User: Which surface of aminoglycoside-2''-adenylyltransferase from Lentzea does this 89-residue minibinder cover?

Target sequence: MDLPDQLLDLPVPWWIGGSRALAQFTAVRRPHPDTDLTLFADDLPSLAAALPGLTRVSPDRLAAGSLDVWLNSSADGNWVFPLDPSVVLPLDDVTWESGGVRYLRPEFVLLFKAEQKATADLESTLPWLRASARERLAELLERVHPGHAWLDLV

Starting binder: MKKELIEKLFKFVKKFLEENKDLPEEEFEEKAAEALKKFLKENPEFTISSEAEVMEVVRELVDLLDKYDYDDKPPMFLKALFKILLKGV

Predicted starting complex, target first:
């Protein structure tokens, strides 16, 4: 994964989401997609200072070359789940680390992918999930997508 | 997959993880690949014929490791195991 060197010294938390986070968690080969970089919205000025050329695409999204930058809300330093803001969790509970890089846990990546019904991603990832991650996926899937077909698969 | 074979693989995996827990990611993956190739050579009854069977082995090992308080990410040896078994299909 080709991350700008400027991110390595960024003084605010950031993490990789989307298909790259799934590919990092499993050994399943993925196409070479754009990288989904995420950080808290309040920290955007720090990223913008480190990466000139960010252009805003929407209120919650910016782009710079092959980076898609997503802004998430925080509450008292905790991560606010974008699909259900009543769910607030420490960042360390929703991410994991590999090679000095923070990644969104696969159950949350899959929750974002459920809207597009990316079932191949679900099927390739499920064998790698420990029981607690599968339970969280099912619980939150029922909350944000009641009756979703994935509930029969999880 | 027969329970006896999965348990044998699990014991190998558990021992390997305990002996190599402090290795950097790159060194761990190479050492895991070598150790797994040796294990498969010494246990020819371990027959895997499809990607679906490889995924079932991964699932079974994740479920077994879950009982023993493993890290919140798959041990890197599972990735090496997946890659080696898949090449043999």
């Amino acid at each position: 994964m080709d991350l700008p060197d400027q991110l390595l010294d960024l003084p605010v938390p950031w993490w990789i989401g989307g298909s790259r986070a799934l590919a990092q968690f499993t050994a399943v080969r993925r196409p070479h997609p754009d990288t989904d970089l995420t950080l808290f919205a309040d920290d955007l000025p720090s990223l913008a200072a480190a990466l000139p050329g960010l252009t805003r695409v929407s209120p919650d999204r910016l782009a710079a070359g092959s980076l898609d930058v997503w802004l998430n809300s925080s509450a008292d330093g905790n991560w606010v789940f974008p699909l259900d803001p009543s769910v607030v969790l420490p960042l360390d509970d929703v991410t994991w680390e590999s090679g000095g890089v923070r990644y969104l846990r696969p159950e949350f990546v899959l929750l974002f992918k459920a809207e597009q019904k990316a079932t191949a991603d679900l099927e390739s990832t499920l064998p790698w999930l420990r029981a607690s991650a599968r339970e969280r996926l099912a619980e939150l899937l029922e909350r944000v997508h009641p009756g979703h077909a994935w509930l029969d698969l999880v | 997959m027969k329970k006896e074979l999965i348990e044998k693989l699990f014991k190998f995996v558990k021992k390997f993880l305990e002996e190599n827990k402090d290795l950097p990611e790159e060194e761990f993956e190479e050492k895991a690949a070598e150790a797994l190739k040796k294990f498969l050579k010494e246990n020819p009854e371990f027959t895997i014929s499809s990607e679906a069977e490889v995924m079932e082995v991964v699932r079974e090992l994740v479920d077994l490791l879950d009982k023993y308080d493993y890290d919140d990410k798959p041990p890197m040896f599972l990735k090496a195991l997946f890659k080696i078994l898949l090449k043999g299909v």

Reply: It covers a patch formed by the target's Gln24 to Val28 and Ser124 to Arg134, with Ser98 to one side, mainly using its own third and fourth helices. All structures and outcomes here are computed predictions, untested by experiment. Each candidate is compared with the parent sequence, the best design up to that point.

User: What happens with binder Pro74 to Ala?

Reply: Pro74, early in the fourth helix, has no lasting contact with the target. The candidate scores far below the parent sequence and has no reliable docked position. Contacts don't explain this, though proline's rigid ring may help shape the start of the helix.

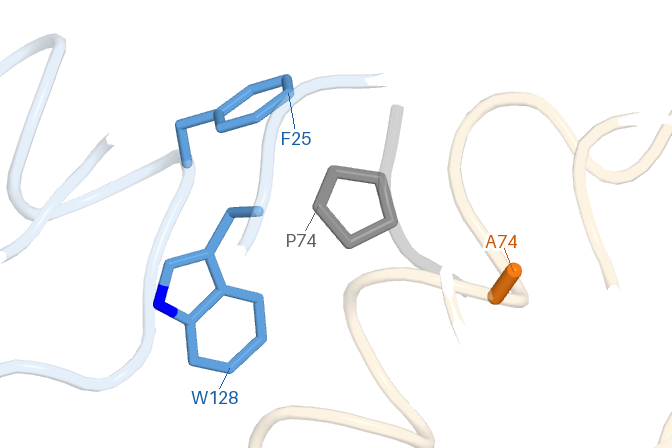
Pro74 to Ala, overlaid on the earlier pose near target Phe25 and Trp128, with the old side chain gray, the new one orange and target residues blue. Only one of the repeated predictions is pictured each time, with dashes for its possible hydrogen bonds; the text counts only contacts that most of the models share.

User: And Val62 to Gln?

Reply: Val62, in the third helix, rests against the target's Trp128 and Arg130. By the model, this candidate is much less likely to bind, and its placement is uncertain. A longer, polar side chain probably suits the aromatic surface poorly.

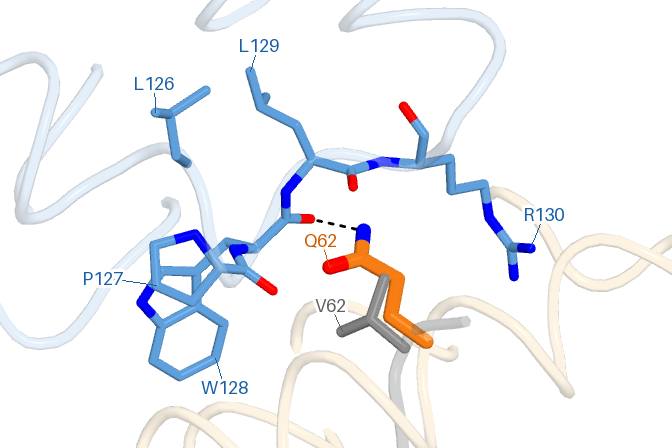
Val62 to Gln, with target residues Leu126 through Arg130.

User: What about Glu25 to Ile with Met55 to Asn?

Reply: Glu25, in the second helix, hydrogen-bonds to target Ser98, while Met55, in the third, lies against Ser124 and Pro127. The pair comes out far behind in the prediction, with no dependable binding geometry. Isoleucine's side chain cannot hydrogen-bond, and asparagine is shorter and more polar than methionine, so either could be responsible.

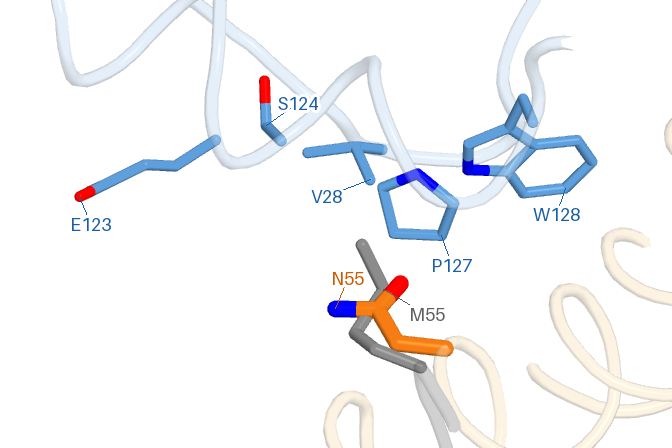
Met55 to Asn, with target Val28, Ser124, Pro127 and Trp128.

User: How does Glu25 to Leu fare with Phe82 to Asn?

Reply: Glu25 has its bond to Ser98, and Phe82, in the fourth helix, covers target Ala27, Val28 and Trp128. This candidate scores far lower, and the model cannot place it with confidence. Giving up both a hydrogen-bonding group and a large hydrophobic ring is a plausible cause.

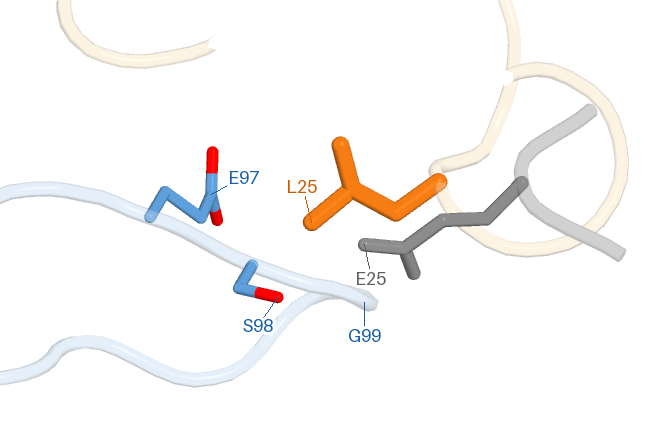
Glu25 to Leu, with target Glu97, Ser98 and Gly99.

User: What about Val58 to Ile with Asp71 to Gly?

Reply: Val58, in the third helix, sits against target Pro127 and Trp128, and Asp71, in the following loop, only grazes Arg130. The candidate comes out ahead in the prediction and becomes the parent sequence. Both positions keep their partners, although binder Tyr70 loses its backbone hydrogen bond to Arg130. Isoleucine may fill the space beside the target's rings better, or glycine may relax the loop.

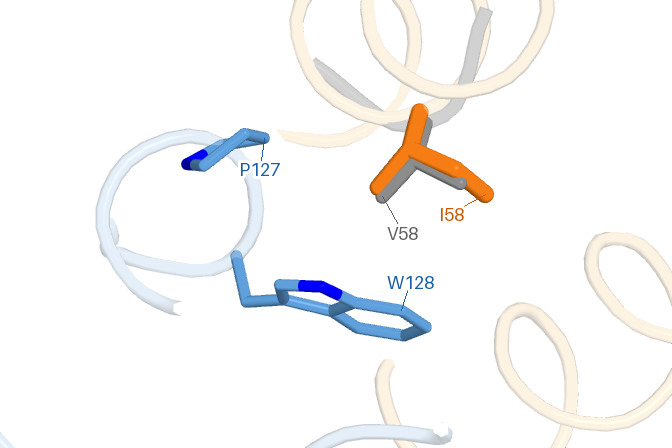
Val58 to Ile, with target Pro127 and Trp128.

User: And Arg59 to Ile?

Reply: Arg59, in the third helix, leans on target Pro127. The mutation leaves the binder much less likely to bind, by the model, and without a settled position. Arginine's long, flexible stem may fit against the proline in a way a branched side chain cannot, or its charge may matter.

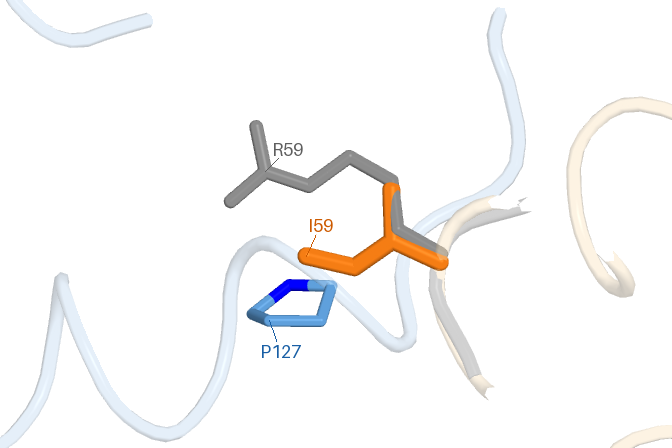
Arg59 to Ile, overlaid on the earlier pose beside target Pro127.

User: What about Arg59 to Tyr with Asp66 to Asn?

Reply: Arg59 touches Pro127. Asp66, further along the same helix, lies against target Arg130, forms a salt bridge with it and hydrogen-bonds to the backbone of Ala131. The candidate falls far behind in the prediction, with no trustworthy docking. Asparagine cannot form a salt bridge, but replacing Arg59 might be enough to explain the drop.

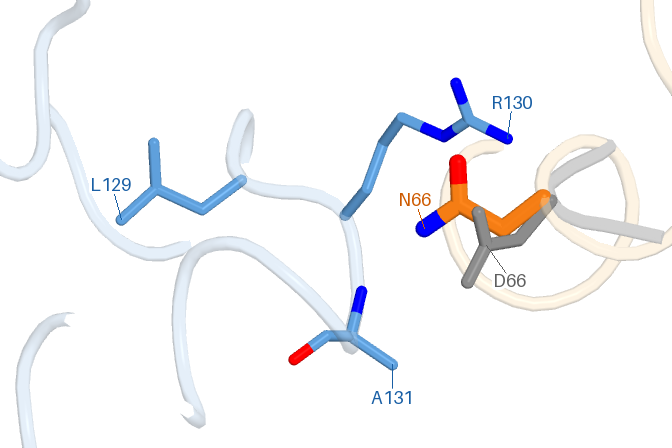
Asp66 to Asn, overlaid on the earlier pose near target Leu129, Arg130 and Ala131.

User: How about Glu25 to His with Ile58 to Val?

Reply: In the parent sequence, Glu25 nestles against target Ser98 and hydrogen-bonds to it and to the backbone of Gly99. Ile58 touches Pro127 and Trp128. This pair scores far below the parent sequence. His25 moves to target Glu97, bonding to its backbone, while Val58 keeps the same partners as isoleucine. The lost bonds may be costly, but so may the smaller side chain at 58.

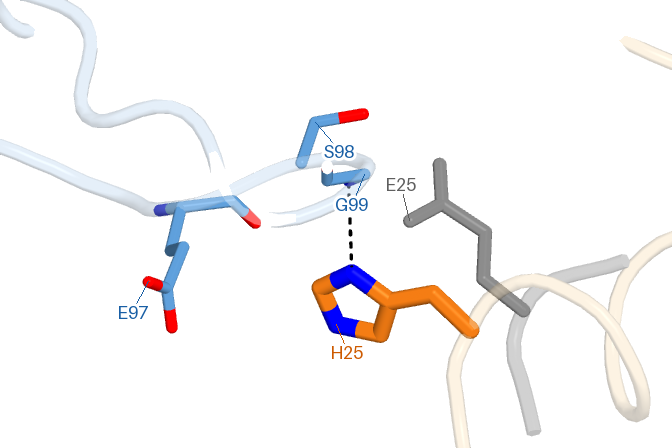
Glu25 to His, with target Glu97, Ser98 and Gly99.

User: What happens with Asp72 to Tyr and Lys79 to Gln?

Reply: Both are in the fourth helix. Asp72, paired with target Arg130 in the starting design, now touches Trp96 and forms a salt bridge with Arg105. Lys79 runs along Thr26, Ala27 and Trp128 and hydrogen-bonds to the backbone of Gln24.

By the model, the candidate is much less likely to bind. Tyr72 touches Phe25, Trp96 and Arg105, but without the salt bridge. Gln79 bonds to the backbones of Gln24 and Phe25 and lets go of Thr26. Elsewhere, binder Gly71 gains a backbone bond to Arg130, and Ile58 leaves Pro127. The new contacts apparently cannot make up for the lost charges and packing.

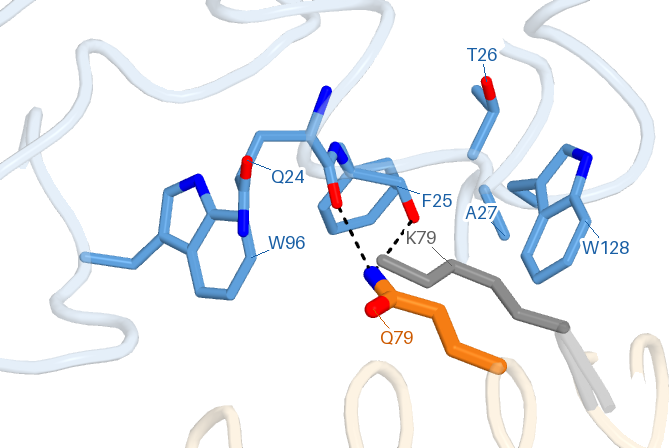
Lys79 to Gln, with target Gln24 through Ala27, Trp96 and Trp128.

User: And Arg59 to Met with Asp66 to Asn?

Reply: Arg59 meets Pro127, and Asp66 holds Arg130 and Ala131. The candidate scores far lower, and no convincing complex emerges. Methionine is long and flexible like arginine, but uncharged. With Asp66 neutralized too, the result cannot show whether that shape alone would do.

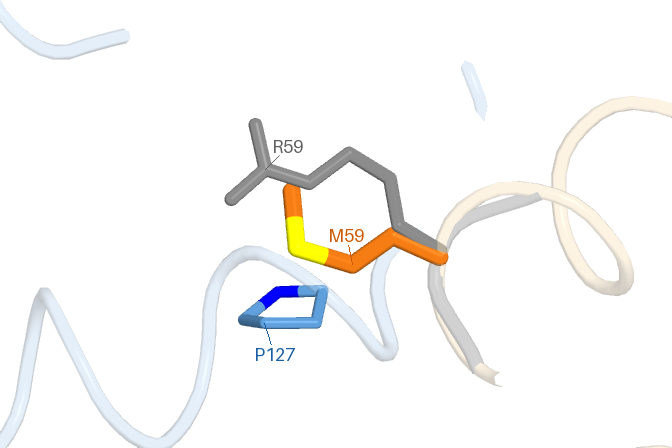
Arg59 to Met, overlaid on the earlier pose beside target Pro127.

User: What does Met76 to Leu do?

Reply: Met76, in the fourth helix, makes no consistent contact with the target. This candidate is more likely to bind, by the model, and takes over as the parent sequence. Leu76 just brushes target Trp96 and Ser98. Such light contact explains little, so the less flexible leucine may help by steadying this edge of the binder.

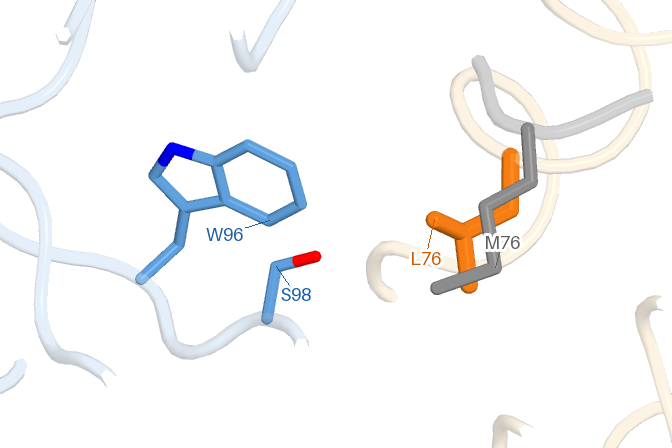
Met76 to Leu, with target Trp96 and Ser98.

User: What about Lys79 to Thr with Lys83 to Ala?

Reply: Lys79 bonds to the Gln24 backbone and lies along Thr26, Ala27 and Trp128. Lys83, one turn later, touches Ala27. The prediction puts this candidate far behind. Thr79 keeps the packing but not the hydrogen bond, and Ala83 loses touch with the target, though binder Pro75 gains contact with Trp96. The shorter, neutral side chains may lack the reach or charge this loop needs.

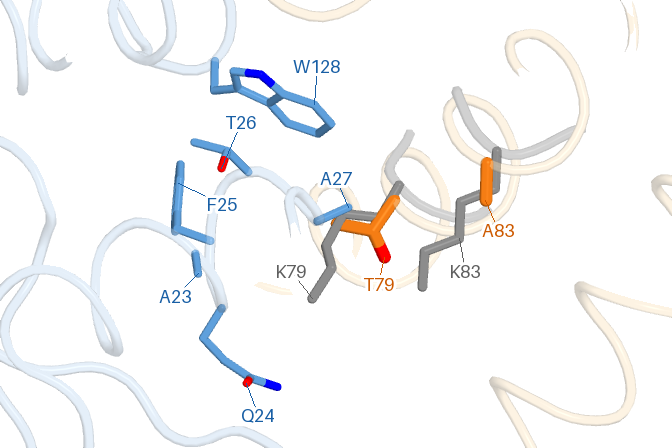
Lys79 to Thr and Lys83 to Ala, with target Ala23 through Ala27 and Trp128.

User: How do Met55 to His and Glu60 to Ala fare?

Reply: Met55 now lies against target Val28, Ser124 and Pro127, while Glu60, also in the third helix, has no regular partner on the target. The candidate scores below the parent sequence. His55 only skims those residues, Ala60 stays out of contact, and binder Arg59 ends up near the like-charged target Arg134. Looser packing and charge repulsion could both contribute.

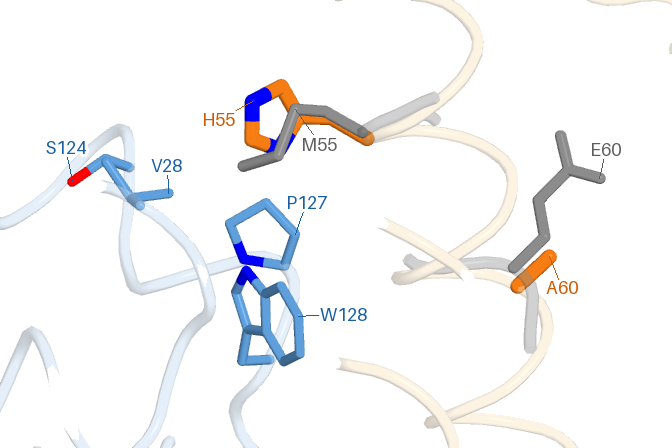
Met55 to His and Glu60 to Ala, with target Val28, Ser124, Pro127 and Trp128.

User: And Leu5 to Asn?

Reply: Leu5, in the first helix, does not engage the target. The candidate comes out about level in the prediction, and the parent sequence stays. Asn5 is also away from the interface, which probably explains the lack of effect.

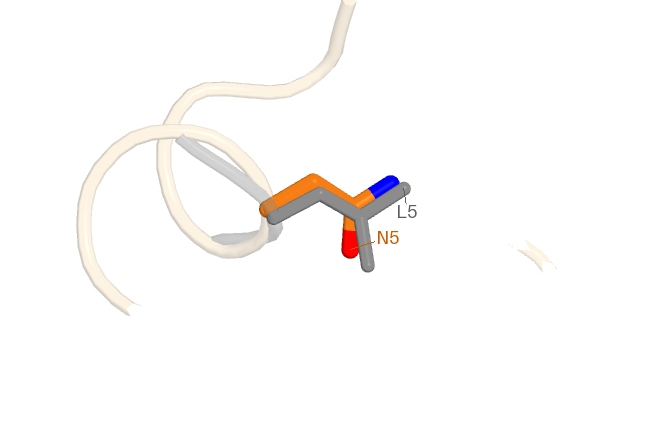
Leu5 to Asn, with no target residue near enough to be drawn.

User: What about Arg59 to Glu with Leu78 to Val?

Reply: Arg59 rests on Pro127, and Leu78, in the fourth helix, on Trp128. The model finds this candidate much less likely to bind and gives it no firm position. Reversing the charge at 59 could be the cause, as could shortening a side chain that meets the tryptophan.

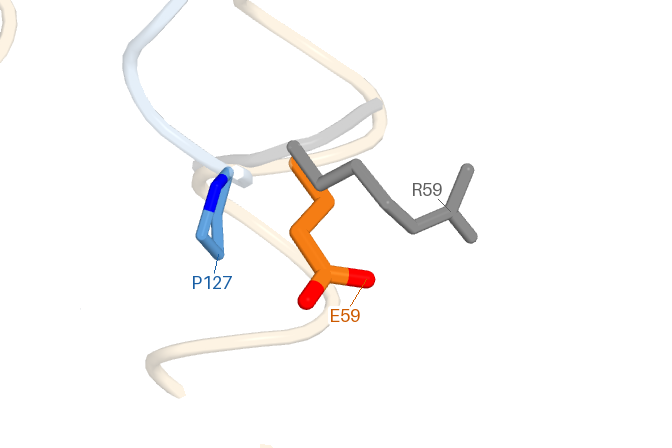
Arg59 to Glu, overlaid on the earlier pose beside target Pro127.

User: And Val62 to Trp with Lys79 to Trp?

Reply: Val62 contacts Trp128 and Arg130, while Lys79 spans Thr26, Ala27 and Trp128 and bonds to Gln24. The pair scores far below the parent sequence, with its docking unresolved. The bulky rings may crowd the target's Trp128, and lysine's bonding tip is gone. As with glutamine, position 62 may lack room for the larger residue.

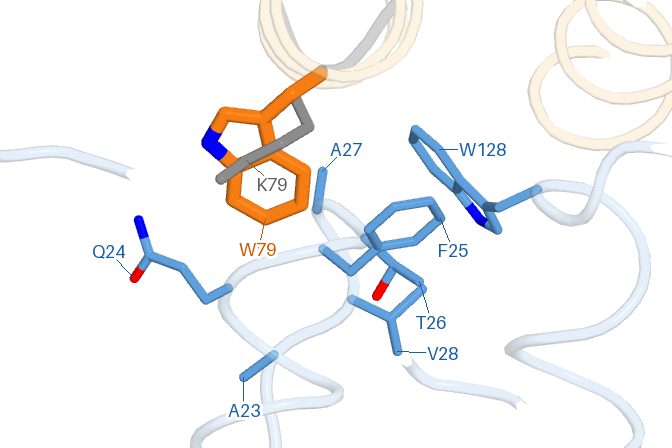
Lys79 to Trp, overlaid on the earlier pose near target Ala23 through Val28 and Trp128.

User: What happens with Pro75 to Ile and Phe82 to Tyr?

Reply: In the parent sequence, these fourth-helix residues touch the target at Phe25 for Pro75, and at Ala27 and Trp128 for Phe82. The candidate scores above the parent sequence and replaces it. Ile75 stays against Phe25, and Tyr82 keeps the ring's contacts while reaching Val28, which Phe82 touched in the starting design. Both may cover nonpolar surface more fully, but neither can be credited alone.

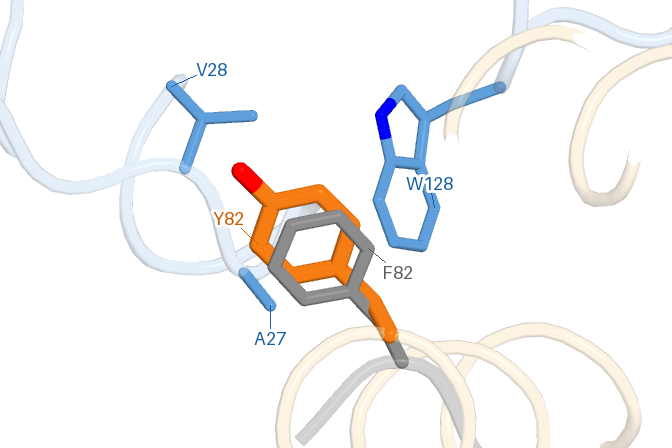
Phe82 to Tyr, with target Ala27, Val28 and Trp128.

User: And Asp72 to Pro?

Reply: Asp72 lies against target Trp96 and pairs its charge with Arg105. This mutation comes out behind in the prediction. Pro72 still touches Trp96, but the salt bridge disappears. It was also lost with tyrosine, which suggests that the negative charge is useful here.

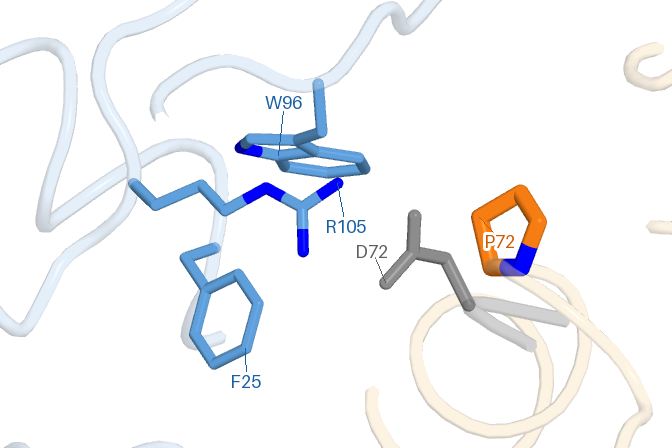
Asp72 to Pro, with target Phe25, Trp96 and Arg105.

User: Which design does best overall?

Reply: It is the one carrying Val58 to Ile, Asp71 to Gly, Pro75 to Ile, Met76 to Leu and Phe82 to Tyr. It scores far above the starting design, and the model is confident of its interface.

Final binder: MKKELIEKLFKFVKKFLEENKDLPEEEFEEKAAEALKKFLKENPEFTISSEAEVMEVIRELVDLLDKYDYGDKPILFLKALYKILLKGV

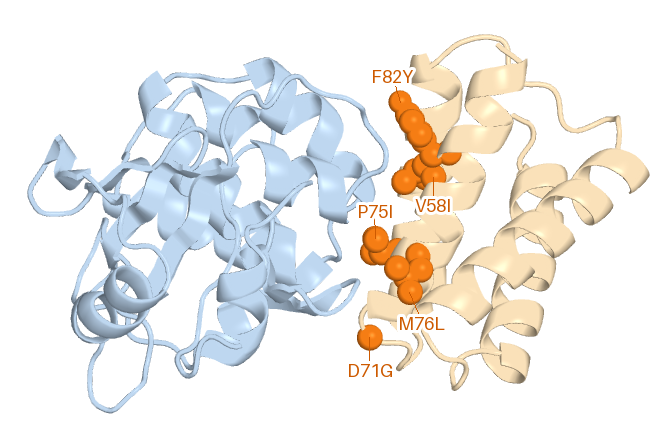
The whole final complex, with the target pale blue, the binder pale orange and side chains that differ from the start as orange spheres.

User: So what does this target want from a binder?

Reply: The predictions favor close, largely nonpolar packing around the target's Pro127 and Trp128 and its stretch from Phe25 to Val28. The binder supplies it with flexible Met55, the long stem of Arg59, branched Ile58, Val62 and Ile75, and an aromatic ring at 82.

Around that center, they favor side chains able to make specific polar contacts. Binder Glu25 bonds to target Ser98 and Gly99, Asp63 pairs with Arg134, Asp66 meets Arg130 and Ala131, and Asp72 pairs with Arg105. Lys79 reaches the Gln24 backbone, with Lys83 beside Ala27. Many of these preferences rest on paired mutations, and Asp63 is never varied, so their individual importance is uncertain.

Single mutations give the clearest guidance. The predictions favor leucine over methionine at 76, and keeping Pro74 even though it lacks a lasting target contact. They argue against a longer, polar side chain at 62, swapping Arg59 for a branched hydrophobic residue, and giving up the acid at 72.